# Mutating a helical minibinder against bacterial thiol peroxidase

The target was a bacterial thiol peroxidase, an enzyme that uses cysteine chemistry to reduce peroxides. The binding site combined a largely hydrophobic patch around the start of a helix, a loop with exposed backbone, and strands near the N-terminus.

Target sequence: MKVTFQGNPLTLKGTQVKVGDTAPDFTVVDNDLNPFKLSNTKGKRVFLTVPSLDTPVCDTEVRKFNQEAVKLGENVTIYTISMDLPFAQGRWCGGAGIDRVKTLSDYKDREFGDNYGVYINELGLLSRAVFVVDENNKVVYVEYLDEITDEPNYEKALEALK

Starting binder, 86 residues: SAEEDAEFLEFTLFLFSRLLAFRGGFDYDRVYEEFEDLFRRLFEALGGDIERFRRVMSELFARVLRGASIEELRQYIEEKIREARQ

Predicted structure:
């Protein structure tokens, strides 16, 4: 599998998912260094992968999702996942206006990158993708961005939660 | 918009710098600051034309992947700035 950066191919590692799959379980790290496991969560869940929250493009993406999440009701949780260290994500989350999105780090074991096929080998970062998982742990929306400088389709992703 | 263009340039710079770090053997902070200026100057010289900028970046990144030195990459961008000014 490949993505491009300014048209130059980069190598994706791992196994990609498709709509209808049971969402692969994973363990990542939350901002307090606690393990976070998909199987310990409930409700409808959105997973956004970004290369780093420290970039304006990724910051803007997550803030747009946070702004739209108010329309989704209380049984929907939005998680952003990156290779950023948990401390950096915690500082990012401390900013005003982020109350519907939780940040998670795949830095330790790379399970999300491997199980969802979003790890960019040449960068050591996650590619940009959007996954929606329903209450039954089924994948109901997937968007893999072929060019990592492009934007995801925010409206389609959120519509999948209806 | 001007905000979207700025965000795109910073993201491009971040990934360019990370790709160079993948190769190893350079001072990340110094290279980041120098290329930030070069990318900004190039984008301005191109009249804010994102598609022309992307085309130059595509060749620049290909040169990184082929092992071009930092000085060669700088010279390439400087040449593209001069060409854009005509």
């Amino acid at each position: 599998m490949k993505v491009t950066f300014q048209g130059n191919p980069l190598t994706l590692k791992g196994t990609q998912v498709k709509v209808g799959d049971t969402a692969p379980d994973f363990t990542v790290v939350d901002n307090d260094l606690n393990p976070f496991k998909l199987s310990n969560t409930k409700g409808k869940r959105v997973f956004l992968t970004v290369p780093s929250l420290d970039t304006p493009v990724c910051d803007t993406e997550v803030r747009k999702f946070n702004q739209e999440a108010v329309k989704l009701g209380e049984n929907v949780t939005i998680y952003t996942i990156s290779m950023d260290l948990p401390f950096a994500q915690g500082r990012w989350c401390g900013g005003a206006g982020i109350d519907r999105v939780k940040t998670l780090s795949d830095y330790k074991d790379r399970e999300f990158g491997d199980n969802y096929g979003v790890y960019i080998n040449e960068l050591g970062l996650l590619s940009r993708a959007v996954f929606v998982v329903d209450e039954n742990n089924k994948v109901v929306y997937v968007e893999y961005l072929d060019e990592i400088t492009d934007e995801p389709n925010y409206e389609k992703a959120l519509e999948a939660l209806k | 918009s001007a905000e979207e263009d700025a965000e795109f340039l910073e993201f491009t710079l971040f990934l360019f710098s990370r790709l160079l770090a993948f190769r190893g053997g350079f001072d990340y902070d110094r290279v980041y600051e120098e290329f930030e200026d070069l990318f900004r100057r190039l984008f301005e010289a191109l009249g804010g034309d994102i598609e022309r900028f992307r085309r130059v970046m595509s060749e620049l990144f290909a040169r990184v992947l082929r092992g071009a030195s930092i000085e060669e990459l700088r010279q390439y961008i400087e040449e593209k700035i001069r060409e854009a000014r005509q």

All structures here were computed, as was every verdict on whether a mutation strengthened, weakened or preserved binding; nothing was measured.

In the starting model, binder helix 1 ran from target P56 and T60, past V57 and I148, to the target's N121–L125 loop. Binder helix 3 lay against target F5, Q6 and N8. Each step mutated the parent sequence, meaning the best design up to that point.

## The middle of helix 1 and the helix 3 edge

Step 1 combined F11I and A62K, and this form of the binder was predicted to grip the target less tightly. Binder F11 had nestled among target P51, T55, V57, I148 and T149, while A62 only grazed target N8. The variant could not be placed reliably on the target. A shorter, branched isoleucine may have filled the ring's space poorly, but neither mutation was tested alone.

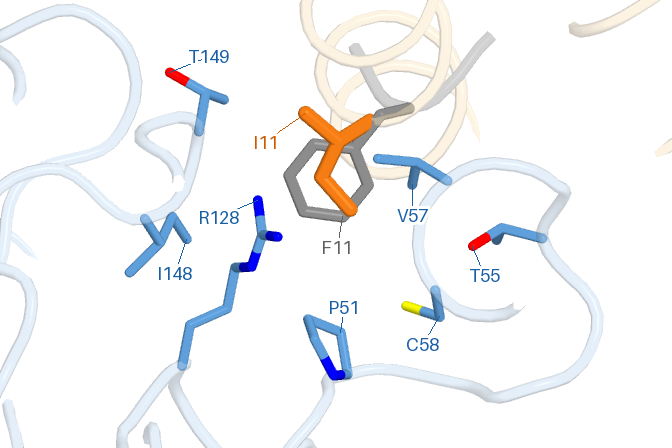
Binder F11I near target P51, T55, V57, I148 and T149, with the old side chain gray, the new one orange and target residues blue. Each close-up shows one of several predicted models, with close polar atoms joined by dashes; the description keeps to bonds found in a majority of the models.

Step 2 introduced E7N, F16L, R18Q and L65I, after which the binder was expected to bind more loosely. In the parent sequence, E7 hydrogen-bonded to target T60, and R18 to the backbone of target L123 and G124. Binder F16 brushed target F5, and L65 rested on target N8. No dependable pose emerged. Shorter side chains at 7 and 18 might have fallen short of their partners, though the blame could not be apportioned.

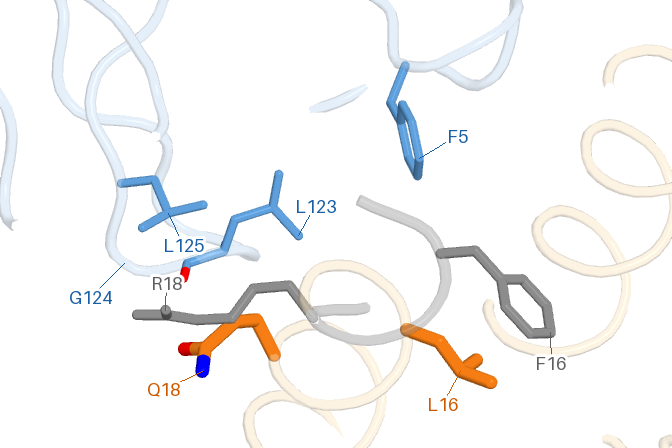
Binder R18Q and F16L with target F5, L123, G124 and L125.

## Where helix 1 meets the N121–L125 loop

Step 3 was L19W, whose computed affinity seemed about the same as the parent sequence's. Both leucine and tryptophan lay against target L123, so the larger ring found no new partner. Elsewhere, binder R54 gained a salt bridge to target D150, but binder E7 approached the like-charged target E151, and F11 lost touch with target T55 and V57. These shifts may have cancelled out, and the mutation was not kept.

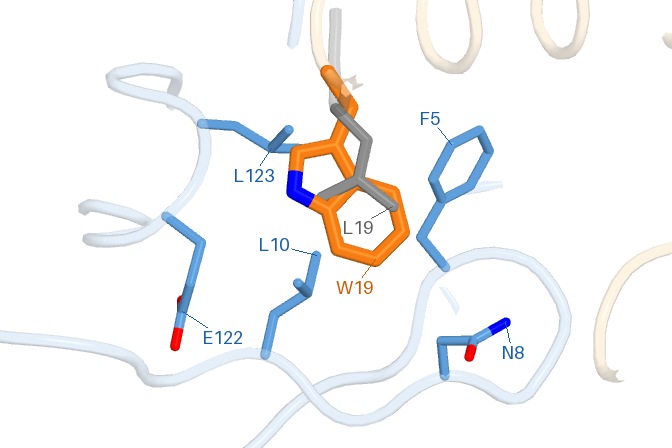
Binder L19W with target F5, N8, L10, E122 and L123.

Step 4 was F22H, and in silico the affinity improved greatly. The phenylalanine had leaned on target N121 and E122. Histidine hydrogen-bonded to the backbone of N121 and sat against E122, L123 and G124. Exposed backbone offers polar groups that a phenyl ring cannot satisfy, which probably explains why a polar ring suited this spot. Binder L19 also picked up target E122 and binder L65 reached target L10, while M57 left target Q6. F22H was carried forward.

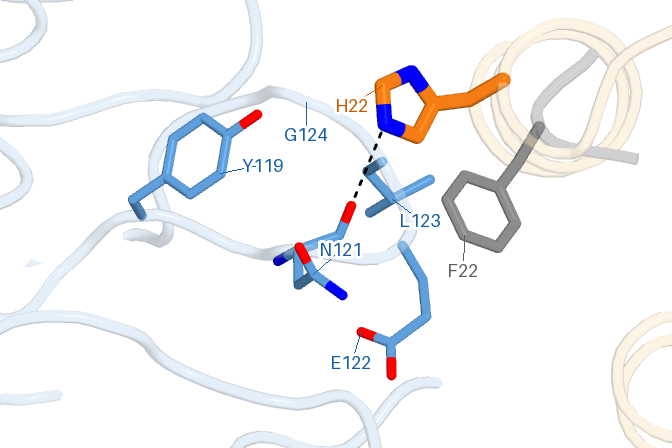
Binder F22H beside target Y119 and N121–G124.

Step 5 paired L15K with R18Y, giving a form with a far weaker predicted grip. Binder L15 had touched target F5, and R18 had lain along target L123 and L125 while bonding to the loop backbone. There was no trustworthy model of the new complex. Plausibly, lysine put a charge into a greasy contact and tyrosine could not reproduce arginine's hydrogen bonds.

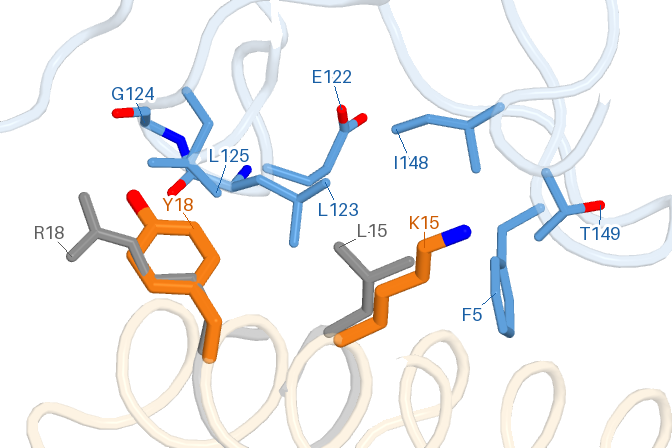
Binder L15K and R18Y, laid onto the earlier design's pose, with target F5, E122–L125 and I148.

Step 6 made E3R and H22R, and with these adopted the modelled binder bound more tightly. Binder R22 kept the hydrogen bond to the backbone of target N121 and extended its bonding to the backbone of E122 and L123. Binder position 3 went from no persistent contact to just skimming target T60. Arginine's reach and hydrogen-bond donors suit a run of backbone carbonyls, so H22R looked the likelier contributor, although it was not isolated. Both mutations joined the parent sequence.

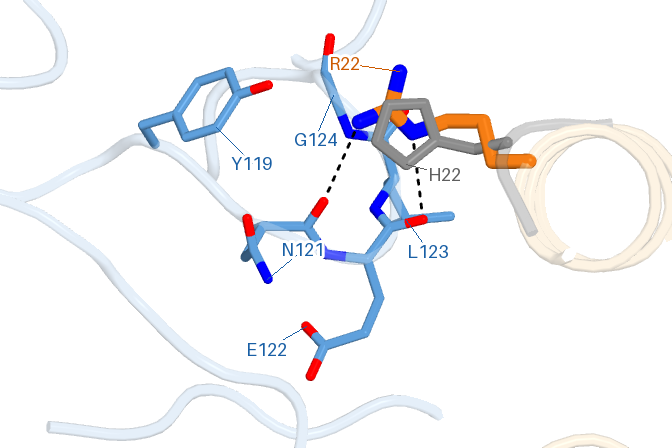
Binder H22R beside target Y119 and N121–G124.

## Around target F5 and along helix 1

Step 7 combined T12A and S58G, and the predicted affinity was higher than the parent sequence's. Binder A12 touched target F5, as threonine had. On helix 3, G58 gave up serine's hydrogen bond to the backbone of target Q6 but kept its own backbone bond to target N8. Binder F8 and M57 now reached target F5, while F61 lost target N8. Smaller side chains may have let the helices settle around that target ring. The pair was kept.

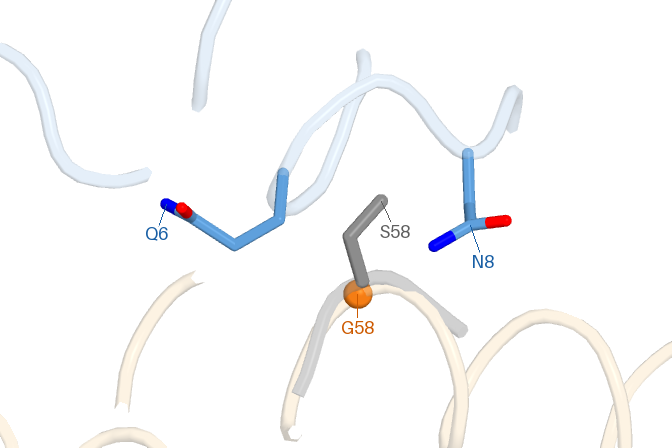
Binder S58G next to target Q6 and N8.

Step 8 brought R3L, E10I, F14L and L19N, and the computed affinity declined steeply. Binder F14 had covered target S52, T55 and L125, and L19 had met target E122 and L123. Binder E10 had rested on target P56, with R3 at the fringe. The variant had no reliable pose, but a loss of hydrophobic surface at 14 and 19 was a reasonable suspect.

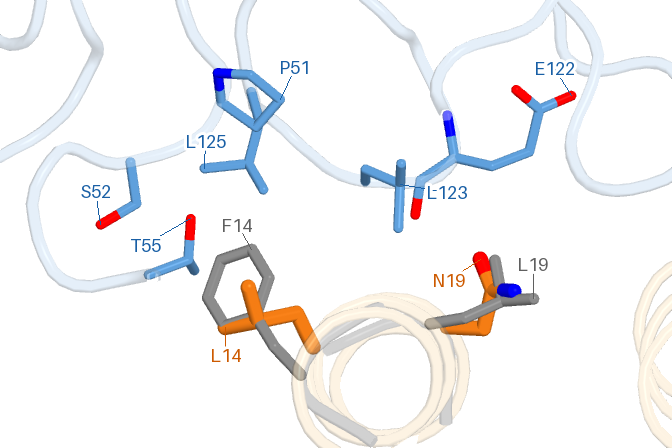
Binder F14L and L19N, laid onto the earlier design's pose, with target S52, T55, E122, L123 and L125.

Step 9 was A6L, and this form was predicted to grip about as tightly as before. Neither alanine nor leucine made lasting contact from this position early in helix 1, so the added bulk presumably had nothing to bury against. The parent sequence stayed as it was.

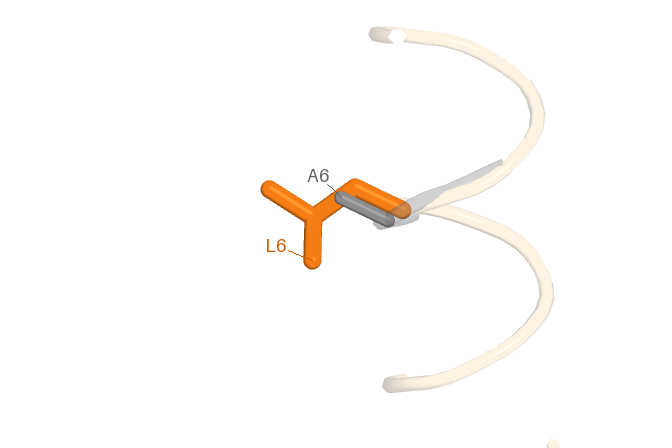
Binder A6L, with no target residue close enough to draw.

## Helix 3 and the target's N-terminal strands

Step 10 introduced A62R and L65E, and the binder was then expected to bind more loosely. Binder L65 had lain across target N8 and L10, whereas glutamate scarcely reached N8. R62 lost alanine's faint contact with that same asparagine. Helix 1 contacts shifted too: F11 gained target C58 and R128, but R18 lost its bond to the backbone of target G124. Swapping a nonpolar contact for a charge at 65 may have been the main cost.

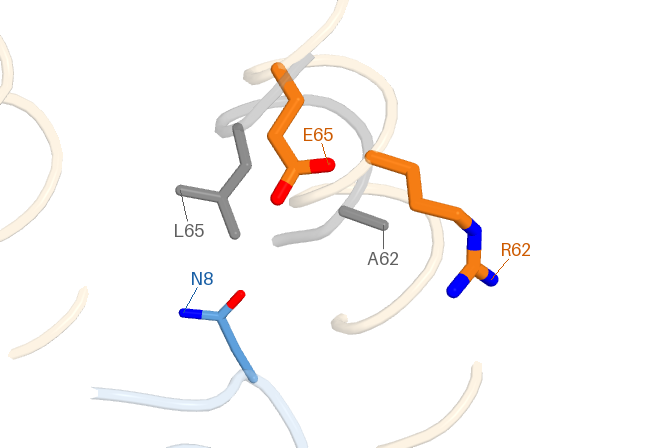
Binder L65E and A62R near target N8, with the old binder laid onto the new pose.

Step 11 paired F8Y with L65D, and the modelled affinity came out lower than the parent sequence's. Binder Y8 retained the contacts with target F5, Q6 and T149. D65 held on to neither target N8 nor L10, although binder F61 regained N8. Together with the previous step, this suggested that acids suit position 65 poorly, but a penalty from the tyrosine hydroxyl could not be excluded.

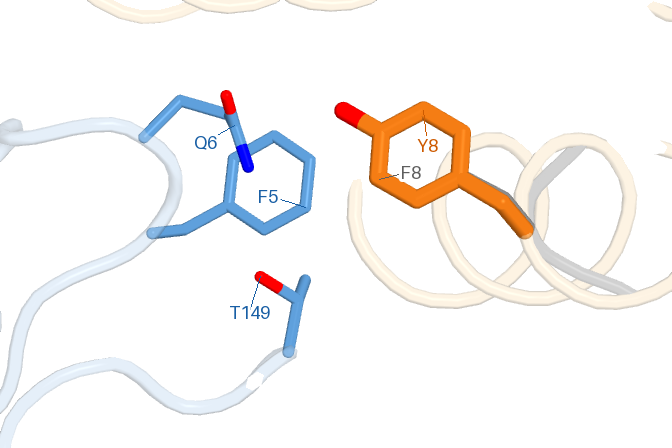
Binder F8Y with target F5, Q6 and T149.

## The patch around target P56, and the binder's outer surface

Step 12 was F14L alone, and in silico the affinity declined. Phenylalanine had spanned target S52, T55 and L125, but leucine reached only T55. Binder M57 also lost target F5. Hydrophobicity was apparently not enough here, and the ring's breadth seemed to matter for bridging separate target loops. The drop was smaller than in step 8, suggesting that the other mutations there had added to the damage.

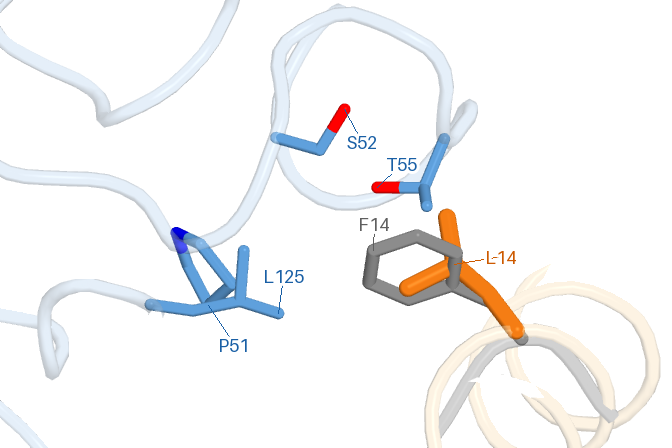
Binder F14L with target P51, S52, T55 and L125.

Step 13 combined E10Y, F16T, A62G and E78R, a form predicted to grip the target more tightly. Binder Y10 lay on target P56 as glutamate had, G62 still only grazed target N8, and positions 16 and 78 had no stable contact before or after. Binder F61 gained target N8 and L10, while R54 and M57 lost target Q6 and F5, respectively. Aromatic rings often stack well on proline, and F61 may have seated better, but the contacts singled out no cause. All four mutations were carried forward.

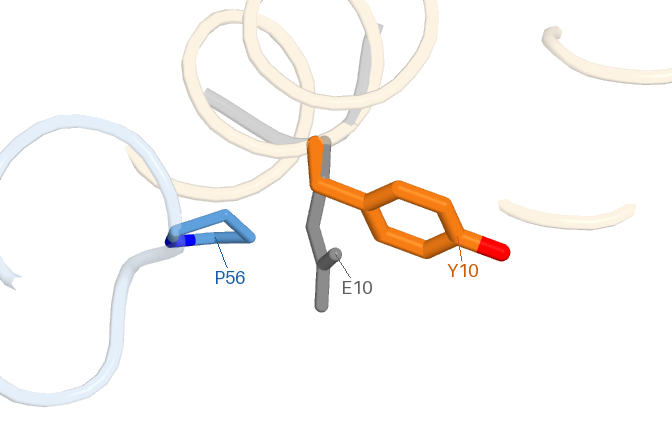
Binder E10Y beside target P56.

Step 14 made E7I, F11Y, F14M and R22P, and the binder was computed to bind far more loosely. No credible pose was found, and each mutation had a possible cost. Isoleucine could not make E7's side-chain bond to target T60, Y11 brought a hydroxyl toward the mostly nonpolar pocket by target V57 and I148, and M14 lacked the bridging ring. Proline could not donate R22's hydrogen bonds to the target loop and might also have distorted helix 1.

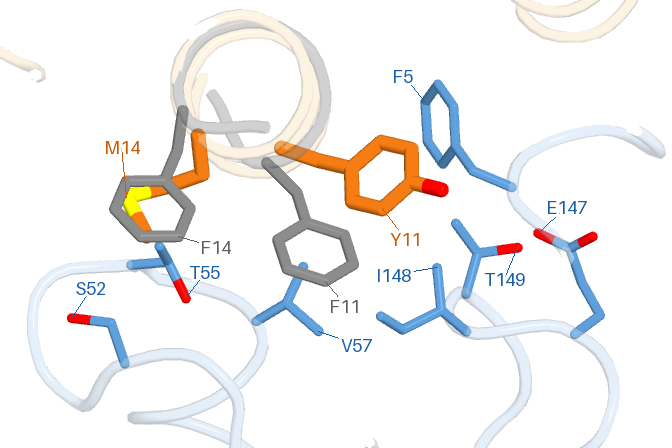
Binder F11Y and F14M, laid onto the earlier design's pose, with target S52, T55, V57, I148 and T149.

Step 15 paired E33A with R41E, and the predicted affinity was essentially unchanged. Both positions sat on binder helix 2, with no sustained target contact before or after, which probably explains the indifference. Neither mutation was kept.

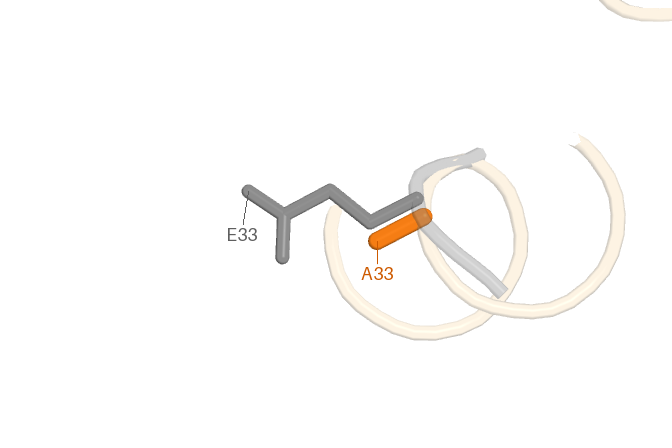
Binder E33A, with no target residue near enough to show.

## The whole interface

The best design was the one from step 13, carrying E3R, E10Y, T12A, F16T, F22R, S58G, A62G and E78R relative to the start. Its predicted binding was far better than the starting binder's, and its interface was modelled with confidence.

Final sequence: SAREDAEFLYFALFLTSRLLARRGGFDYDRVYEEFEDLFRRLFEALGGDIERFRRVMGELFGRVLRGASIEELRQYIREKIREARQ

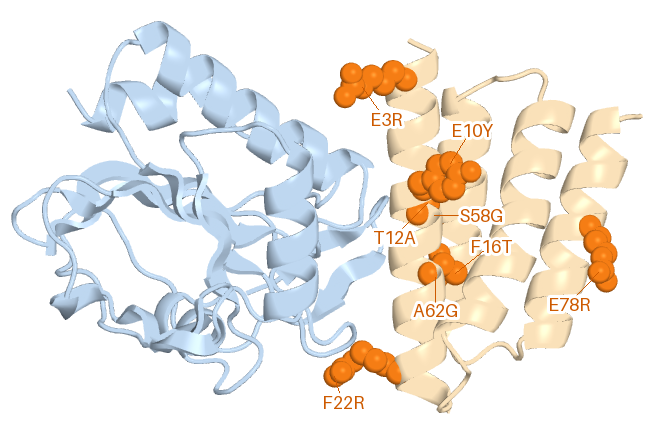
The final complex, with the target pale blue, the binder pale orange and side chains that differ from the start as orange spheres.

The predictions favored a helix with a broad hydrophobic face: binder F8 and L15 against target F5, F11 in the pocket by target V57 and I148, and F14 bridging target S52, T55 and L125. At the target's N121–G124 backbone they favored hydrogen-bond donors, with arginine at binder 18 and histidine or arginine at 22, next to a nonpolar residue at 19. On helix 3, the preferred design laid F61 and L65 over target N8 and L10. Small residues at binder 12 and 58, and tyrosine at 10 over target P56, were favored only as parts of combinations.

The clearest thing to avoid was shrinking binder F14 to leucine. With less certainty, because the mutations came in groups, the predictions also disfavored replacing F11 or R18, a charge at 15, proline at 22 and acids at 65. Extra bulk at 6 or 19 and the charge changes on helix 2 brought no predicted gain.